Nanobody edits against a DjlA N-terminal domain-containing protein

The binder, a nanobody, covers a mostly helical surface of a co-chaperone DjlA N-terminal domain-containing protein from Comamonadaceae. One target helix presents a row of nonpolar side chains followed by a glutamate, bordered by loops and the end of another helix. All structures and binding outcomes here are computational estimates, and none has been measured.

Target sequence: MRSYPCNSPRAAARVVALTALADGHISPSELGALDRLEAAARLGLSSAELQQVVQHLSEDLVATAYAQWGTACQIDPAVLQSLMAEVTDPALRVVTLELCAQVAQADFHVTDAEHGLVRTASRRWSLDDPLLQPPR

Starting nanobody, numbered sequentially along the chain: QVQLVESGGGMVQPGGSLRLSCAASGFTFRNYLMSWVRRAPGKGPEWVSVISSRSGISSYADSVEGRFTISRDNAKNTLYLQMNSLKPEDTALYYCARYKEGSYPSPDYWGQGTQVTVSS

Predicted starting complex, target first:
């Protein structure tokens, strides 16, 4: 996994992008959701920068899977923990988690992988799980 | 144009409760992440709590966790802070603050504040 500066827009965007890459591939539906949610602008990135983050994450996940292969296609918990460690600011954590939950809900189906990712981020950031609470 | 007007402060005994309000105008309130920041006498600003724009996701400083509750009413353009079990160390000027998209971790605007004093 490459490193981004702590609390940078790219660090937060990568956590959101991980939700969109639920099985190692981003679908047209998930790309559409990122655009409709204005995820790039909300995190302070251009659309091209967000696309680059998604591409780089996909590349890094492939490299990590080969290096840490123990189960097929699942994100290593240590990798997930390292990504979330780059986001320490409470405000950035809240906007990032909100976006993750919105991406997961975009097609009215939250996969087990998406739910697990949102739950993990909620627990490690000491936030309430947004998928267990209705939007306000 | 952008205005954040805090109210609801006052003097209260230890163990008491107060509810702060922040009236927002001049921007589309429901699109902005909002927070409470406080400044105790002789100290710099201390972040207290933050709430997401629409999802009710909230976070609290360790010193207020379990005692304070942040909430918002997007239909009324109003941010709230319910403060329970107040302690003398909660004495401070409390500011309502907003975050412009992409400006994390720093708020881009805050009001004049409302004074909370907790003393016997």
């Amino acid at each position: 996994m490459r490193s981004y500066p702590c609390n940078s827009p790219r660090a937060a965007a990568r956590v959101v992008a991980l939700t969109a890459l639920a099985d190692g591939h981003i679908s047209p539906s998930e790309l559409g959701a990122l655009d409709r949610l204005e995820a790039a602008a909300r995190l302070g990135l251009s659309s091209a920068e967000l696309q680059q983050v998604v591409q780089h994450l996909s590349e890094d996940l492939v490299a990590t899977a080969y290096a840490q292969w123990g189960t097929a296609c699942q994100i290593d918990p240590a990798v997930l923990q390292s990504l979330m460690a780059e986001v320490t600011d409470p405000a950035l954590r809240v906007v990032t988690l909100e976006l993750c939950a919105q991406v997961a809900q975009a097609d009215f189906h939250v996969t087990d992988a998406e739910h697990g990712l949102v739950r993990t981020a909620s627990r490690r950031w000491s936030l309430d799980d947004p998928l267990l609470q209705p939007p306000r | 144009q952008v205005q954040l007007v805090e109210s609801g402060g006052g003097m209260v005994q230890p163990g008491g409760s107060l509810r702060l309000s922040c009236a927002a105008s001049g921007f589309t309130f429901r699109n902005y992440l909002m927070s409470w920041v406080r400044r105790a006498p002789g100290k710099g600003p201390e972040w207290v709590s933050v709430i997401s724009s629409r999802s009710g996701i909230s976070s609290y400083a360790d010193s207020v966790e379990g005692r304070f509750t942040i909430s918002r009413d997007n239909a009324k353009n109003t941010l709230y802070l319910q403060m329970n079990s107040l302690k003398p160390e909660d004495t401070a000027l409390y500011y309502c603050a907003r975050y412009k998209e992409g400006s994390y971790p720093s708020p881009d605007y805050w009001g004049q504040g409302t004074q909370v004093t907790v003393s016997s």

Initially, binder Leu33 in CDR1, framework Trp47, Val50 in CDR2, and Tyr99 and Tyr104 in CDR3 cover a nonpolar patch formed by target Pro90, Ala91, Leu92, Val94 and Val95. The CDR2 stretch from Ser52 to Ser55 hydrogen-bonds to target Glu98, with binder Ile57 packed alongside. Each trial edits the best design so far, called the parent sequence, and is compared with it.

Trial 1, p.Val50Phe/p.Ser52Lys, is predicted to be strongly damaging. In the parent sequence, Val50 rests on target Pro90 and Ala91, and Ser52 hydrogen-bonds to target Glu98. The variant cannot be placed reliably. Both replacements are larger, so crowding is plausible, but either could be responsible.

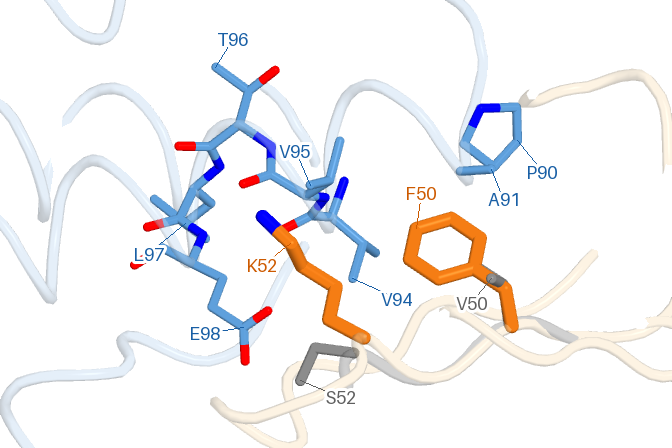
p.Val50Phe/p.Ser52Lys laid onto the parent pose near target Pro90, Ala91 and Glu98, with old side chains gray, new ones orange and target residues blue. Dashes in these pictures mark polar contacts in a single prediction; some don't hold up in repeat predictions, and the text doesn't count them.

In trial 2, p.Ser55Leu, computed binding goes up sharply. The serine's side-chain hydrogen bond to target Glu98 disappears, but leucine keeps the backbone bond and lies against both Glu98 and target Gln102. Binder Arg54 also settles against Glu98, while approaching the like-charged target Arg42. Broader packing apparently outweighs the lost hydroxyl. This variant becomes the parent sequence.

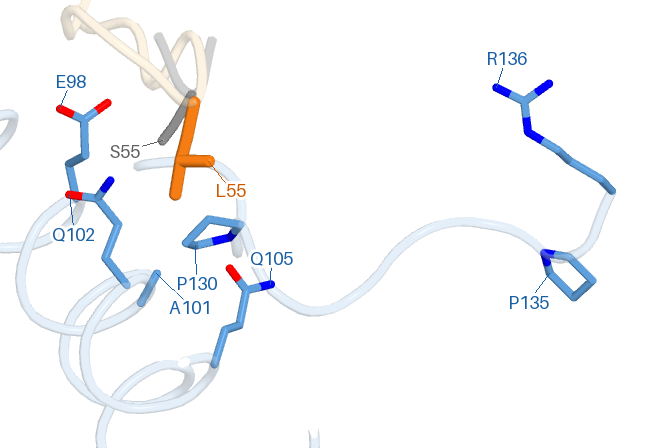
p.Ser55Leu beside target Glu98, Ala101 and Gln102.

Trial 3, p.Val50Leu, is predicted to be tolerated, with about the same result as the parent sequence. Either side chain touches target Pro90, Ala91 and Val94, suggesting room for a slightly longer aliphatic group but no reward for it. Val50 stays.

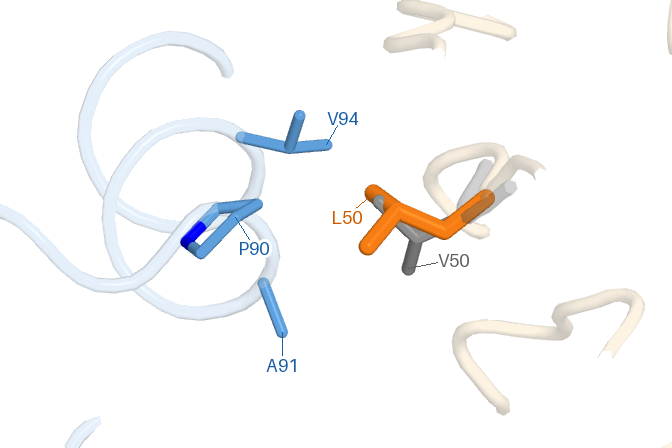
p.Val50Leu with target Pro90, Ala91 and Val94.

With p.Ser52Asn/p.Arg54Ser in trial 4, predicted affinity decreases greatly. Both original residues hydrogen-bond to target Glu98, Ser52 through its side chain and Arg54 through its backbone. No dependable model of the new complex emerges, so disruption of this network is only an inference.

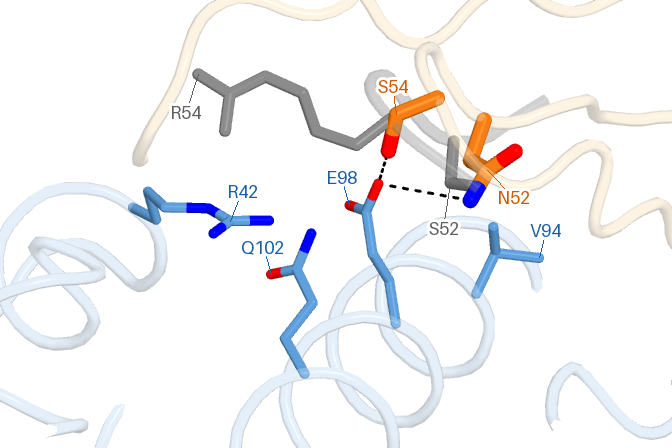
p.Ser52Asn/p.Arg54Ser near target Arg42, Val94 and Glu98.

Trial 5, p.Leu55Asp, is predicted to impair binding severely. Aspartate keeps the backbone hydrogen bond to target Glu98 but puts a negative charge beside it and no longer packs against target Gln102. Binder Val50 also loses target Val94, and binder Arg54 loses its packing against Glu98. Repulsion between the carboxylates probably unsettles the loop.

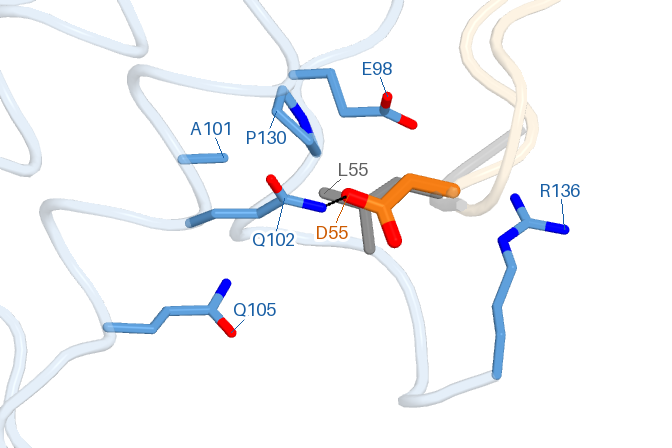
p.Leu55Asp beside target Glu98 and Gln102.

Trial 6, p.Arg54Gln/p.Pro105His, is predicted to be advantageous. Glutamine preserves the backbone bond and packing with target Glu98 while removing a positive charge near target Arg42. In CDR3, binder residue 105 only grazes target Asp89 before and after. Relief of repulsion is a reasonable explanation, though the edits are not tested separately. Both enter the parent sequence.

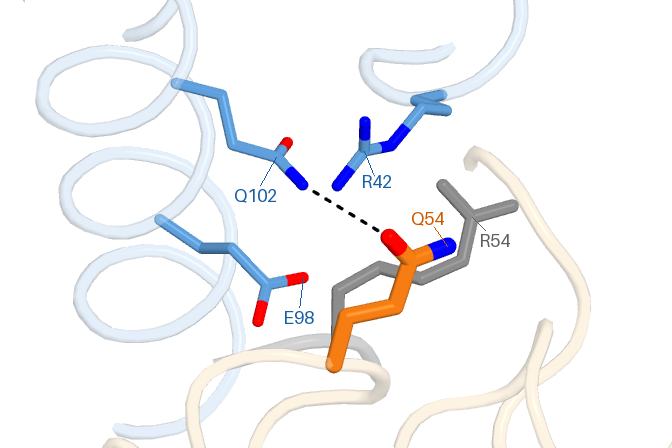
p.Arg54Gln with target Arg42, Glu98 and Gln102.

In trial 7, p.Gln54Tyr/p.Ile57Arg, computed binding goes down steeply. Binder Ile57 sits among target Val94, Leu97, Glu98, Leu127 and Pro130, whereas arginine leaves this largely nonpolar pocket for target Gln133. Binder Val50 also loses target Pro90. The new tyrosine keeps the Glu98 contacts and adds target Arg42, making the vacated pocket the likelier, though unproven, cause.

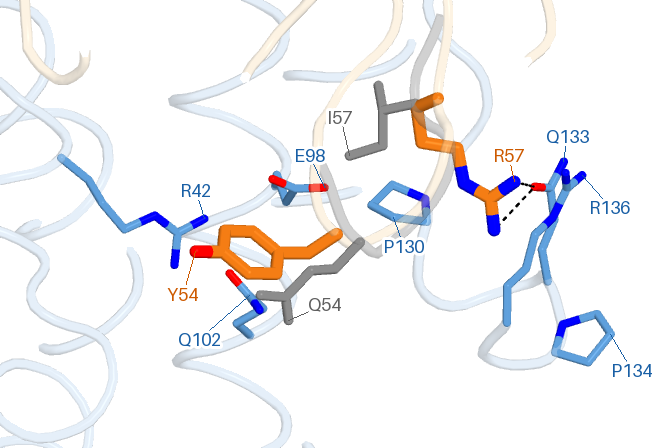
p.Gln54Tyr/p.Ile57Arg near target Arg42, Glu98, Pro130 and Gln133.

Trial 8, p.Leu33Trp, is predicted to be highly damaging. The leucine fits against target Ala91, Val94 and Val95, and with tryptophan the nanobody has no convincing placement. The indole ring is probably too bulky for this space against the helix.

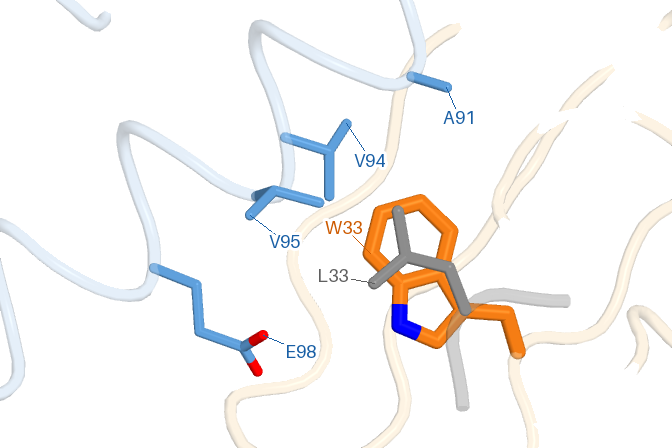
p.Leu33Trp with target Ala91, Val94 and Val95.

Trial 9 introduces p.Ser52Phe, and predicted affinity decreases sharply. Phenylalanine lacks the hydroxyl that bonds to target Glu98 and needs much more room. Either feature could matter, but the modelled complex is too uncertain to show new contacts.

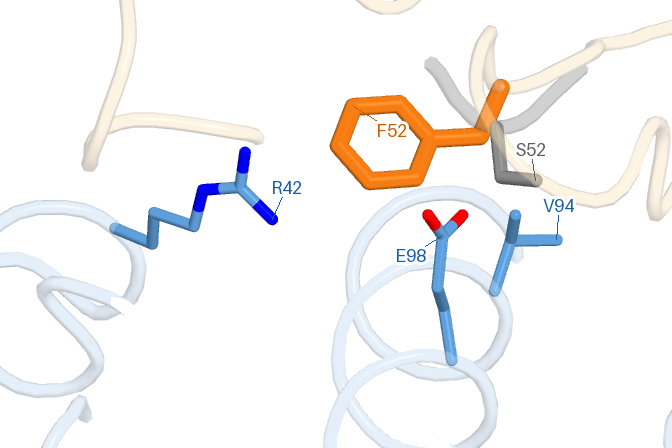
p.Ser52Phe near target Arg42, Val94 and Glu98.

Trial 10, p.Gln54Ser/p.Leu55Ser, is predicted to impair binding. Binder Ser54 hydrogen-bonds to target Glu98, but both positions give up their backbone bonds to it. Where Leu55 lies against target Glu98, Gln102 and Pro135, serine merely brushes target Arg136. Binder Val50 loses target Val94, and a new hydrogen bond from binder His105 to target Asp89 apparently fails to make up for these losses.

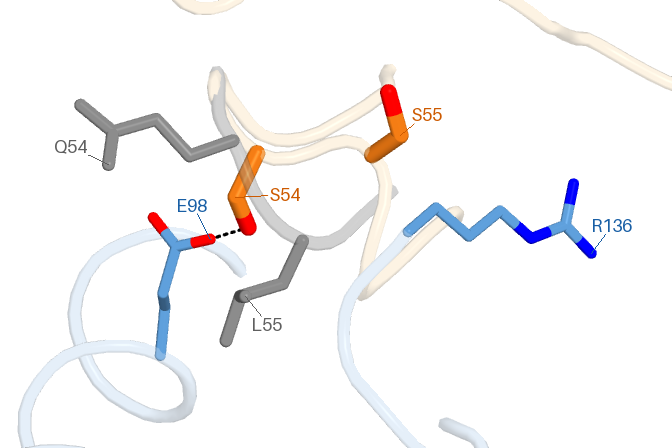
p.Gln54Ser/p.Leu55Ser near target Glu98 and Arg136, with the old binder laid onto the new pose.

For trial 11, p.Ser52Asn/p.Gly102Gln, computed binding goes down by a wide margin. In the parent sequence, Ser52 bonds to target Glu98, while Gly102 in CDR3 skims target Ala41 through Gly44. The variant's position is unresolved. Asparagine may upset the hydrogen-bond geometry, as might also happen in trial 4, or glutamine may crowd the neighboring helix end.

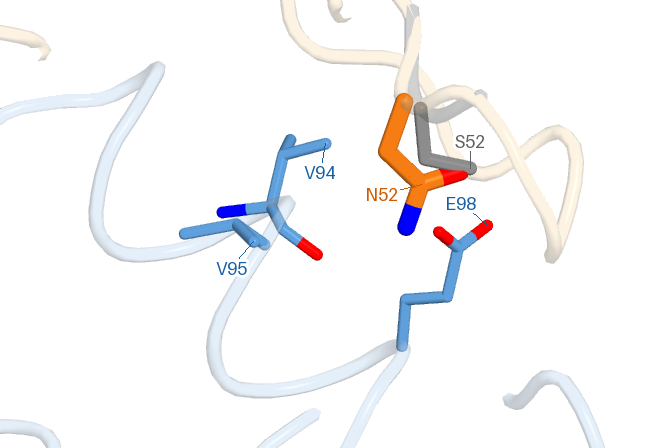
p.Ser52Asn laid onto the parent pose beside target Val94, Val95 and Glu98.

Trial 12, p.Leu33Arg/p.Tyr104Asp, is predicted to be very damaging. Arginine retains the leucine's packing partners and adds a hydrogen bond to the backbone of target Ala91. Aspartate makes no lasting contact, giving up the tyrosine's packing against target Arg42, Ala91, Leu92 and Val95 and its bond to the Arg42 backbone. Binder Glu101 also loses target Ala41. The missing ring, a charge on the nonpolar patch, or both could account for the result.

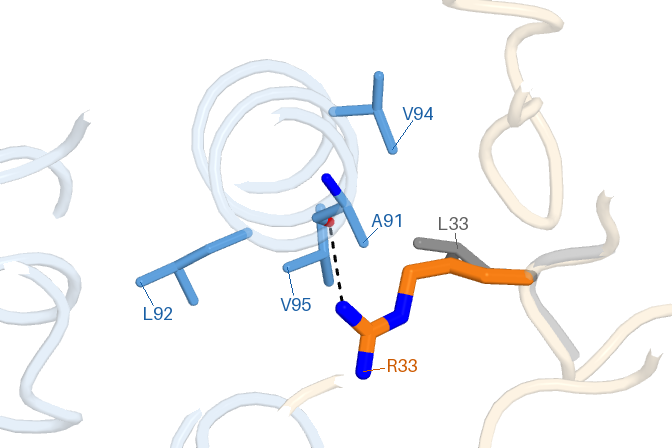
p.Leu33Arg with target Ala91, Leu92, Val94 and Val95.

In trial 13, p.Leu33Thr/p.Ser59Arg leaves predicted affinity essentially unchanged. The shorter threonine keeps target Val95 but loses Ala91 and Val94. In CDR2, arginine reaches target Ser126 and Leu127 from a position that previously made only glancing contact, and binder Ser52 picks up target Val94. Gains and losses may cancel. Neither edit is carried forward.

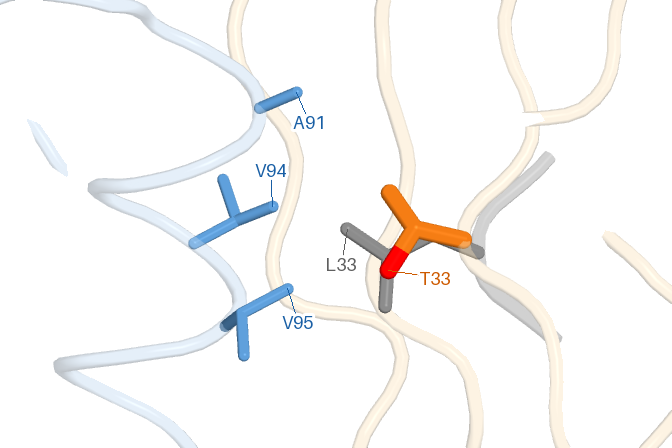
p.Leu33Thr beside target Ala91, Val94 and Val95.

With p.Ser59Ile in trial 14, computed binding goes down. Isoleucine presses against target Pro90, Val94 and Leu127, which serine scarcely reaches, while binder Val50 loses Pro90. The added bulk may displace existing packing, although the contacts do not clearly explain the decline.

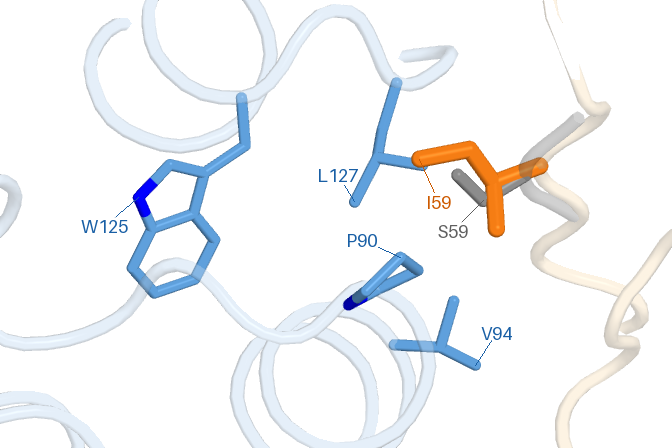
p.Ser59Ile among target Pro90, Val94, Trp125 and Leu127.

Trial 15, p.Val50Asp, is predicted to impair binding greatly. Valine covers target Pro90, Ala91 and Val94, and the variant yields no trustworthy arrangement. Burying a carboxylate against these nonpolar residues would probably cost its hydration with little in return.

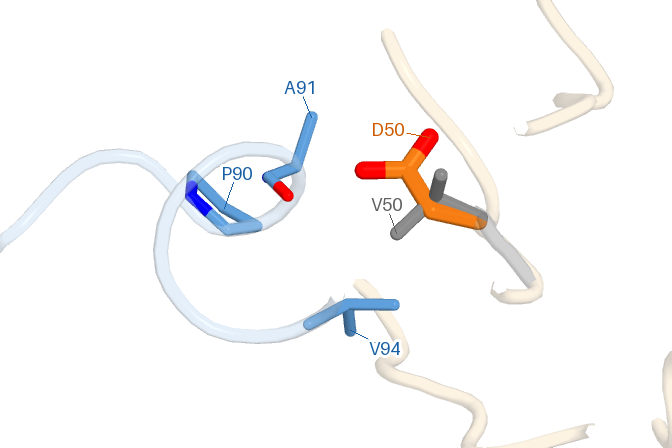
p.Val50Asp laid onto the parent pose near target Pro90, Ala91 and Val94.

The best design overall comes from trial 6 and carries p.Arg54Gln/p.Ser55Leu/p.Pro105His. Its interface is confidently modelled, and its predicted binding is far better than that of the starting nanobody.

Final sequence: QVQLVESGGGMVQPGGSLRLSCAASGFTFRNYLMSWVRRAPGKGPEWVSVISSQLGISSYADSVEGRFTISRDNAKNTLYLQMNSLKPEDTALYYCARYKEGSYHSPDYWGQGTQVTVSS

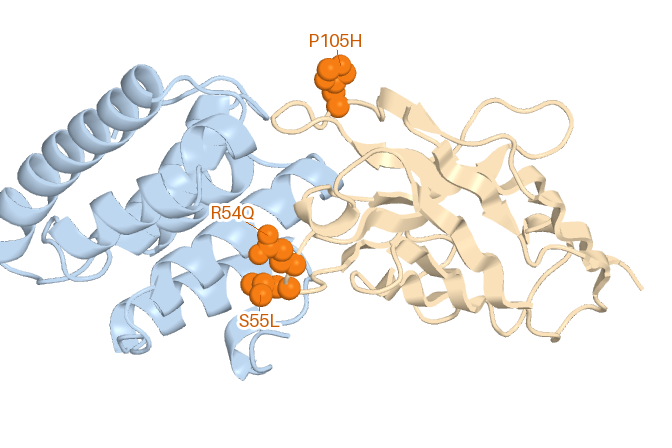
The whole final complex, with the target pale blue, the binder pale orange and the side chains of p.Arg54Gln/p.Ser55Leu/p.Pro105His as orange spheres.

Against this target, the predictions favor nonpolar cover from Pro90 to Val95 and a ring of hydrogen bonds around Glu98. On the binder, the cover comes from moderately sized Leu33 and valine or leucine at 50, flanked by aromatic Trp47, Tyr99 and Tyr104, with Ile57 filling the pocket by target Leu97 and Leu127. Threonine at 33 is tolerated, at least alongside Arg59. The hydrogen bonds come from the small hydroxyl side chains of binder Ser52 and Ser53 and the backbone at 54 and 55. Leucine at 55 gives the clearest single predicted gain, and neutral Gln54 is favored in combination with His105.

The predictions argue against large rings at binder positions 33 and 52, aspartate at 50 or 55, and isoleucine at 59. Every variant that replaces Ser52 fares much worse, as do the paired edits that put a charge in place of Ile57 or Tyr104.